The starting design was an 88-residue minibinder set against an archaeal PIN domain-containing protein, which it met with its third and fourth helices and the loop between them.

Target sequence: MIYADTDFFLALLKPNDWLKENAKKILQKYKGKITTSEVTFIELMLLAKRHNLDPIRLASSVMAICNIEDTKYLRAAFYIKEHNVNVFDAFHAANCNGKIISSDSVYDRLGIERINLRELEE

Starting binder sequence: MDINDLIEILIKFLESDDEKEKEEIIKEITKILSSMSKDELKKLKPEAKNRHVDAIISGDFDDENSEDTLIFDATMLLMMLVLNQLSK

On helix 3, the binder's V53, I56 and I57 covered a largely hydrophobic patch around the target's L12, L27 and I65. On helix 4, the binder's F72, M76, M79 and M80 lay across the target helix running from I56 to A64. Salt bridges tied the binder's K45, D54 and D73 to the target's E69, K31 and R57, respectively. All structures and outcomes here were computed, so they are plausible predictions that no experiment has checked. Each replacement was made in the binder and compared with the parent sequence, meaning the best design up to that point.

The first design changed K to R at position 49, on helix 3, and this form was predicted to grip the target more tightly. Both side chains rested against the target's A64 and N67 and hydrogen bonded to N67, so the contacts did not explain the gain. Arginine's broad guanidinium group may simply have suited that polar edge better. R49 was carried forward in the parent sequence.

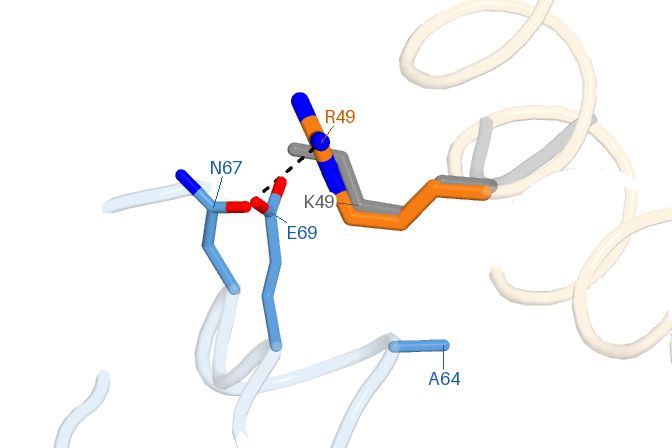
K to R at position 49 near the target's A64, N67 and E69, with the old side chain in gray, the new one in orange and target residues in blue. Here and below, any dashes link polar atoms that lie close in one sampled model; the discussion ignores those that don't recur across predictions.

Taken alone, L to V at position 83, on helix 4, was expected to bind less tightly than the parent sequence. Leucine had leaned on the target's E69, whereas valine only grazed T71, probably for lack of reach. The binder's K45, H52 and M80 also lost packing against the target's E69, A64 and L74, respectively.

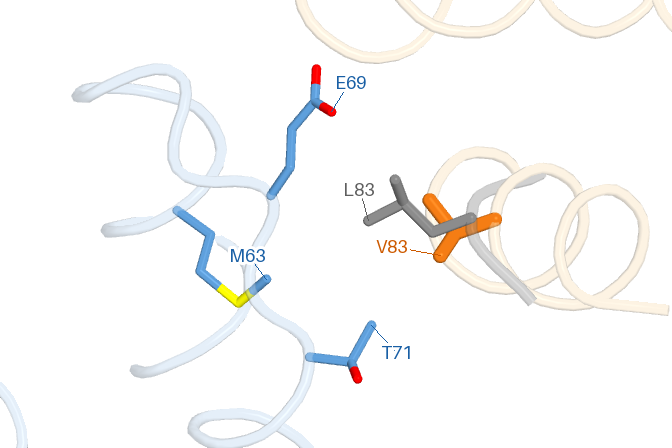
L to V at position 83, with the target's M63, E69 and T71.

For I to V at position 56, on helix 3, the computed result was weaker binding. Isoleucine had touched the target's L12, L27, S61 and I65, while valine kept only L12 and L27. Being one carbon smaller, it likely left the hydrophobic patch underfilled.

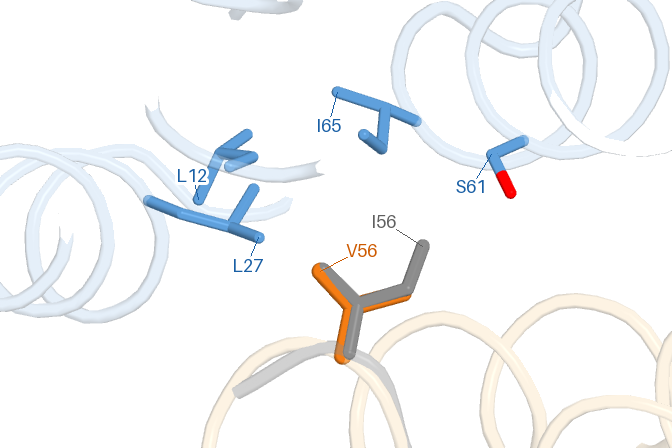
I to V at position 56 among the target's L12, L27, S61 and I65.

With S to H at position 87, near the end of helix 4, the binder was predicted to grip about as tightly as before. Serine had no lasting contact, and histidine reached the target's T71. A contact so close to the chain end may have been too exposed to add much. S87 stayed.

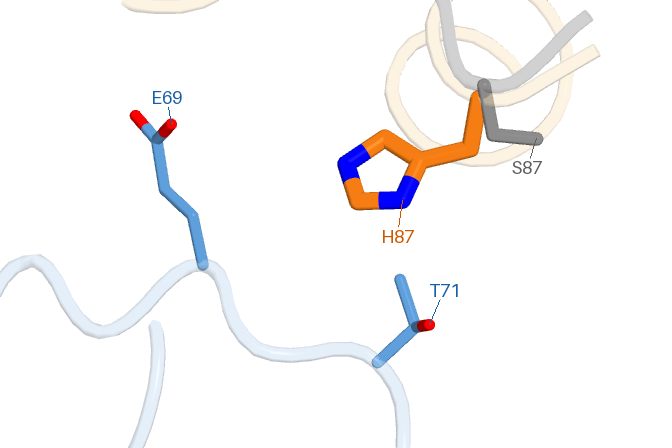
S to H at position 87, beside the target's E69 and T71.

The variant with M to L at position 80, on helix 4, was expected to roughly match the parent sequence. Methionine had lain against the target's I56, S60 and L74, and leucine retained only L74. The binder's H52 also came away from the target's A64. Those contacts seemed dispensable, but with nothing gained, M80 remained.

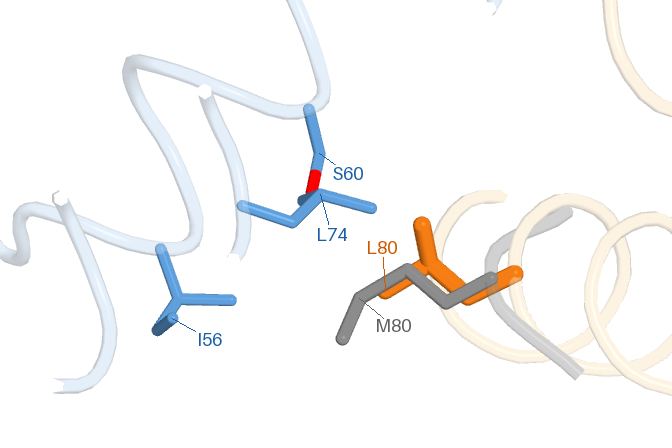
M to L at position 80, facing the target's I56, S60 and L74.

Weaker binding was computed for V to Q at position 53, on helix 3. Glutamine kept valine's contacts with the target's L27, K31 and I65 but lost A64. The binder's H52 switched its hydrogen bond from the target's S61 to S60, and the binder's I56 left the target's L27. A longer, polar side chain probably fitted this snug spot poorly, and a new backbone hydrogen bond from the binder's I57 to the target's K24 did not make up for it.

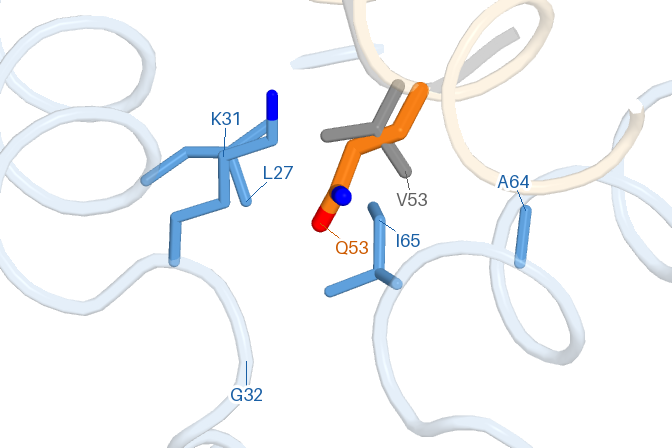
V to Q at position 53, with the target's L27, K31, A64 and I65.

The form with M to P at position 80 was modelled as holding the target about as tightly as the parent sequence. Proline kept the target's S60 and L74 but lost its I56. The binder's M76 and M79 left the target's S60 while H52 moved onto it, and the binder's F72 left the target's L13. Proline usually strains a helix, and the contacts did not show why it was tolerated. It was not adopted.

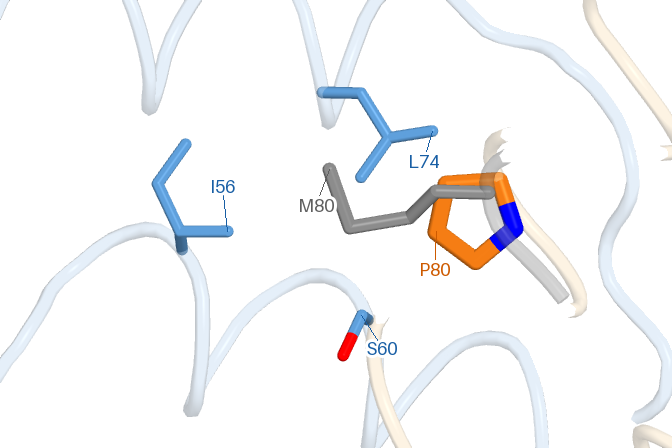
M to P at position 80, next to the target's I56, S60 and L74.

On its own, L to K at position 83 was predicted to bind less tightly. Lysine traded leucine's packing on the target's E69 for a salt bridge and a hydrogen bond to that residue's backbone, and it also touched T71. Meanwhile the binder's K45, H52 and M76 each lost a packing contact. Exposed charge pairs compete with water, so the new bonds may have been worth less than the packing they displaced.

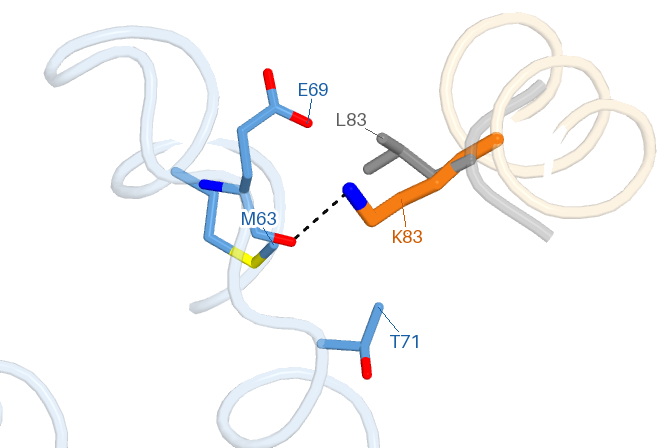
L to K at position 83, near the target's M63, E69 and T71.

The calculation for D to F at position 73, on helix 4, gave much weaker binding. Aspartate had formed a salt bridge with the target's R57, which phenylalanine could only lie against. The binder's H52 again moved from the target's S61 to S60, and the binder's I56 lost the target's L27. The binder's F61 also gained contact with that arginine, but nonpolar neighbors were apparently no substitute for a countercharge.

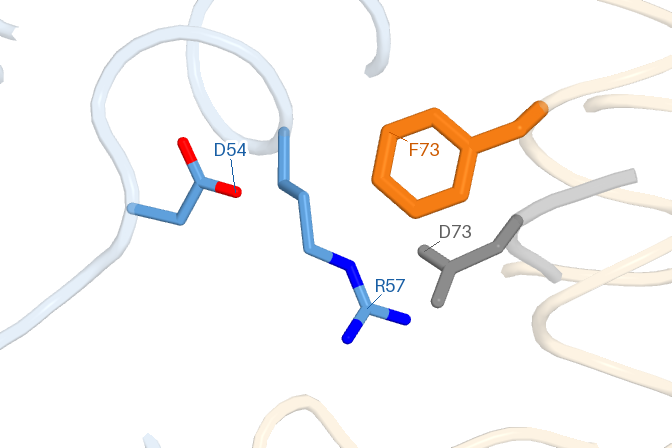
D to F at position 73, with the target's D54 and R57.

With M to R at position 76, on helix 4, the predicted grip was about the same. Arginine kept methionine's contacts with the target's R57 and S60, lost the target's I56, and put a positive charge close to R57. The binder's V53 and I56 each lost a contact too. The contacts did not explain this tolerance, though nearby acidic groups might have softened the repulsion. M76 was retained.

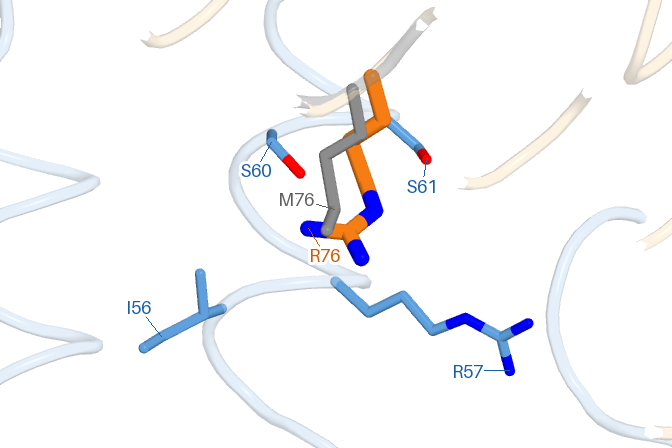
M to R at position 76, against the target's I56, R57, S60 and S61.

Taken alone, E to D at position 64, in the binder's loop, was expected to bind about as well as the parent sequence. Both acids formed a salt bridge with the target's R57, suggesting that the loop could accommodate either length. E64 stayed.

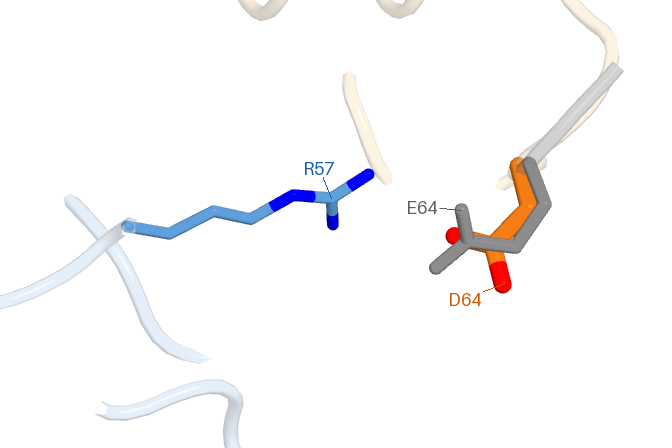
E to D at position 64, beside the target's R57.

For M to I at position 79, on helix 4, the prediction was weaker binding. Methionine had stretched across the target's S60 and A64, whereas isoleucine made no stable contact, probably because it is shorter and branches close to the backbone. The binder's D62 also lost its hydrogen bond to the backbone of the target's N16.

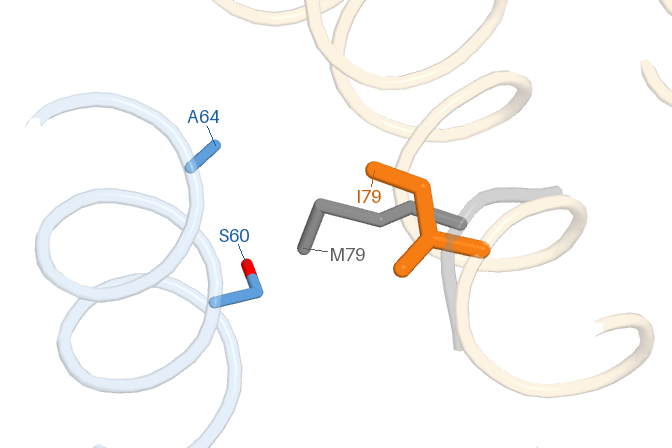
M to I at position 79, with the target's S60 and A64.

The form with L to H at position 83 was predicted to grip less tightly. Histidine settled against the target's T71 instead of E69, and the binder's H52, M76 and M79 each lost a contact. Valine, lysine and histidine had all given up leucine's packing on E69 and loosened contacts elsewhere, which suggested that leucine helped seat this end of the binder.

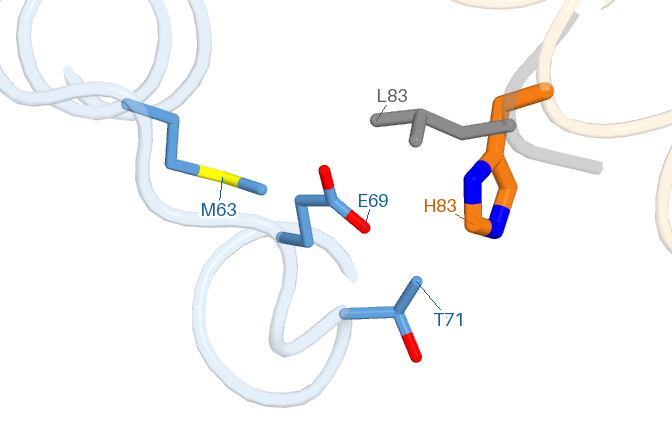
L to H at position 83, alongside the target's M63, E69 and T71.

By itself, F to L at position 61, in the binder's loop, was expected to bind more tightly than the parent sequence. Phenylalanine had touched the target's L13, while leucine had no persistent target contact. However, the neighboring binder residue D62 gained a salt bridge with the target's K20, so removing the bulky ring may have let the loop settle more favorably. L61 joined R49 in the parent sequence.

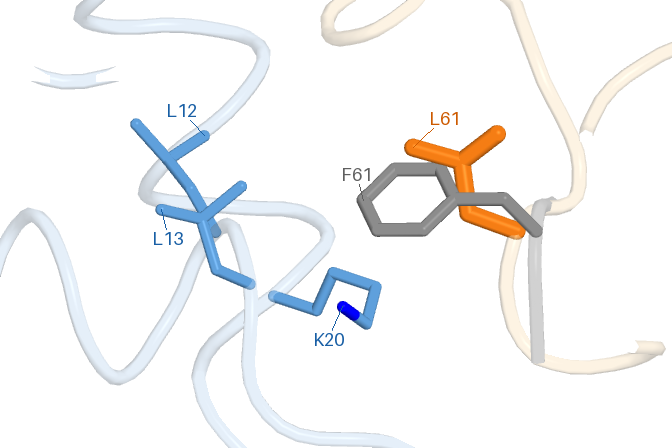
F to L at position 61, near the target's L12, L13 and K20.

On this new parent sequence, I to V at position 56 was computed to weaken binding. Isoleucine now touched the target's L13 as well as L12, L27, S61 and I65, and valine again reached only L12 and L27. The binder's F72 gained the target's S61, while its M79 lost the target's S60. The same result on both backgrounds supported the idea that this site needed isoleucine's full volume.

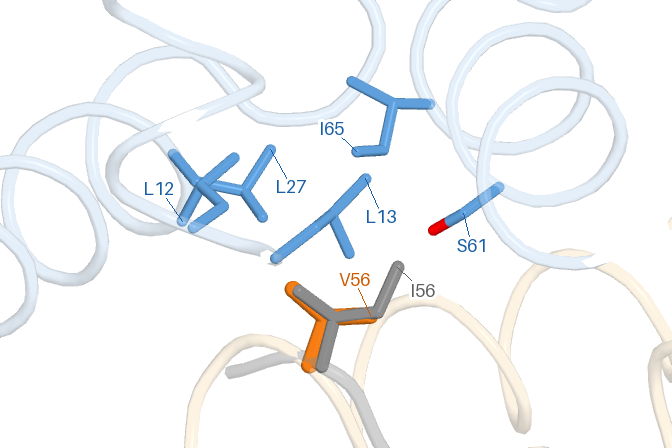
I to V at position 56, with the target's L12, L13, L27, S61 and I65.

With I to D at position 56, the binder was predicted to grip far less tightly. Aspartate gave up all of isoleucine's packing for a hydrogen bond to the target's S61. The binder's H52 shifted from that serine to S60, and the binder's D62 lost its salt bridge with the target's K20. A charge among hydrophobic residues likely added a desolvation cost to the lost volume.

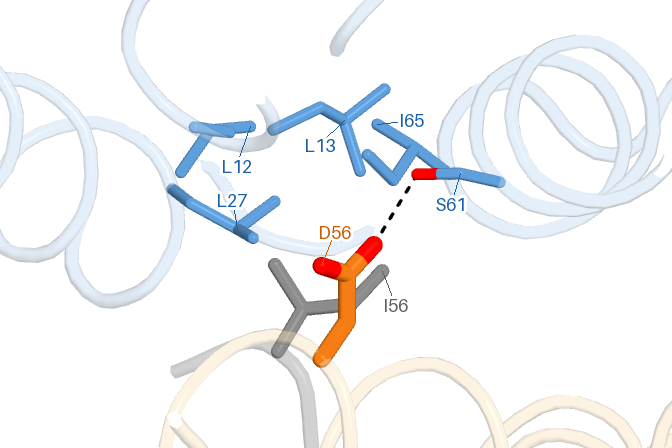
I to D at position 56, surrounded by the target's L12, L13, L27, S61 and I65.

Taken alone, D to P at position 54, on helix 3, was expected to bind much less tightly. The salt bridge with the target's K31 vanished, and proline made no lasting contact. Also lost were the binder's V53 contact with that lysine and the hydrogen bonds from the binder's H52 and G59 to the target's S61 and K24. Proline may have distorted the helix, so the cost could not be assigned to the missing charge alone.

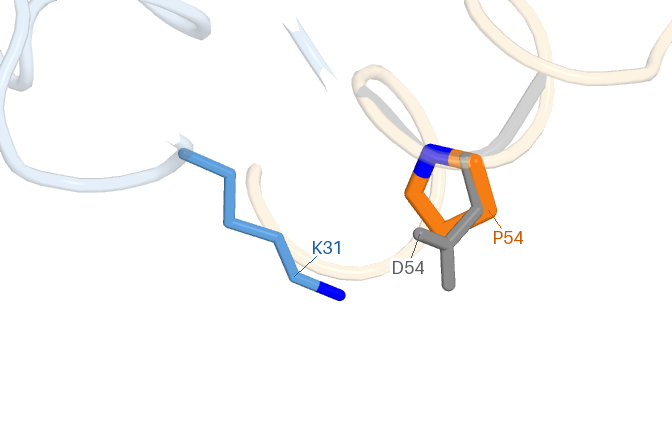
D to P at position 54, opposite the target's K31.

For E to D at position 64, now alongside L61, computed binding was essentially unaltered. The salt bridge with the target's R57 survived with either acid, as before, and E64 was kept.

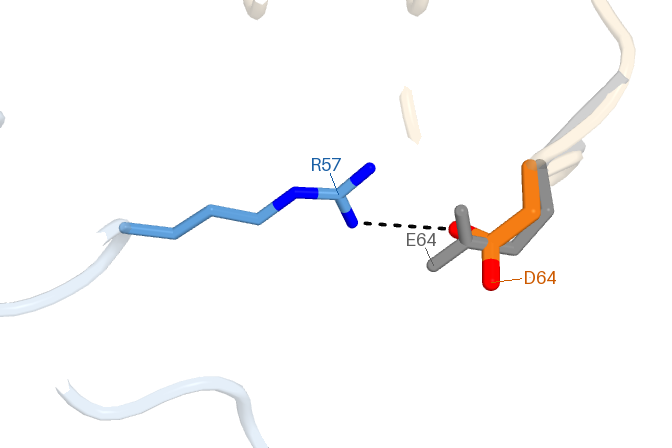
E to D at position 64, shown with the target's R57.

The form with V to A at position 53 was predicted to hold the target far less tightly. Valine had nestled among the target's L27, K31, A64 and I65, but alanine only brushed L27 and K31. The binder's H52 moved its hydrogen bond from the target's S61 to S60, and the binder's D62 lost its packing on the target's N16 and its salt bridge with K20. Since glutamine had also fared poorly, this site seemed to need both valine's size and its nonpolar character.

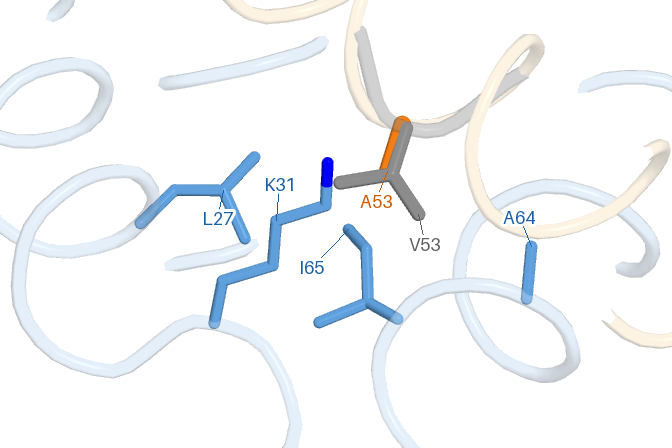
V to A at position 53, among the target's L27, K31, A64 and I65.

The best design overall carried K to R at position 49 and F to L at position 61. It was predicted to bind far better than the starting design, with a confidently modelled interface.

Final binder sequence: MDINDLIEILIKFLESDDEKEKEEIIKEITKILSSMSKDELKKLKPEARNRHVDAIISGDLDDENSEDTLIFDATMLLMMLVLNQLSK

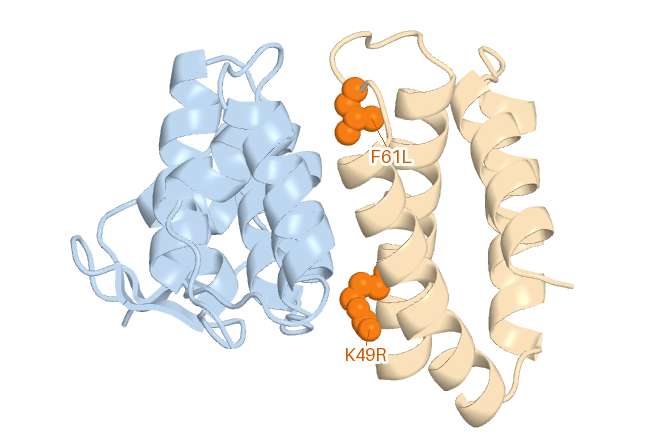
The whole final complex, with the target in pale blue, the binder in pale orange and the side chains that differ from the start as orange spheres.

For this target, the predictions favored a closely fitted hydrophobic center, with the binder's V53 and I56 filling the patch around the target's L12, L27 and I65. On helix 4 they favored a long, flexible methionine at 79 over the target's S60 and A64, and leucine at 83 against its E69. Around that center they favored acids facing the target's basic residues: the binder's D73 and either acid at 64 for R57, and probably D54 for K31 and D62 for K20. Arginine was preferred at binder position 49, and leucine over phenylalanine at 61, while 76, 80 and 87 tolerated the replacements tried without gaining from them.

The changes to avoid, by these predictions, were smaller or polar side chains at binder positions 53 and 56, proline at 54, an aromatic ring in place of the acid at 73, and trading the packing at 79 or 83 for shorter or polar groups. Every design that lost the hydrogen bond between the binder's H52 and the target's S61 was also predicted to bind more weakly, although H52 itself was never replaced and may only have signalled a well-seated helix.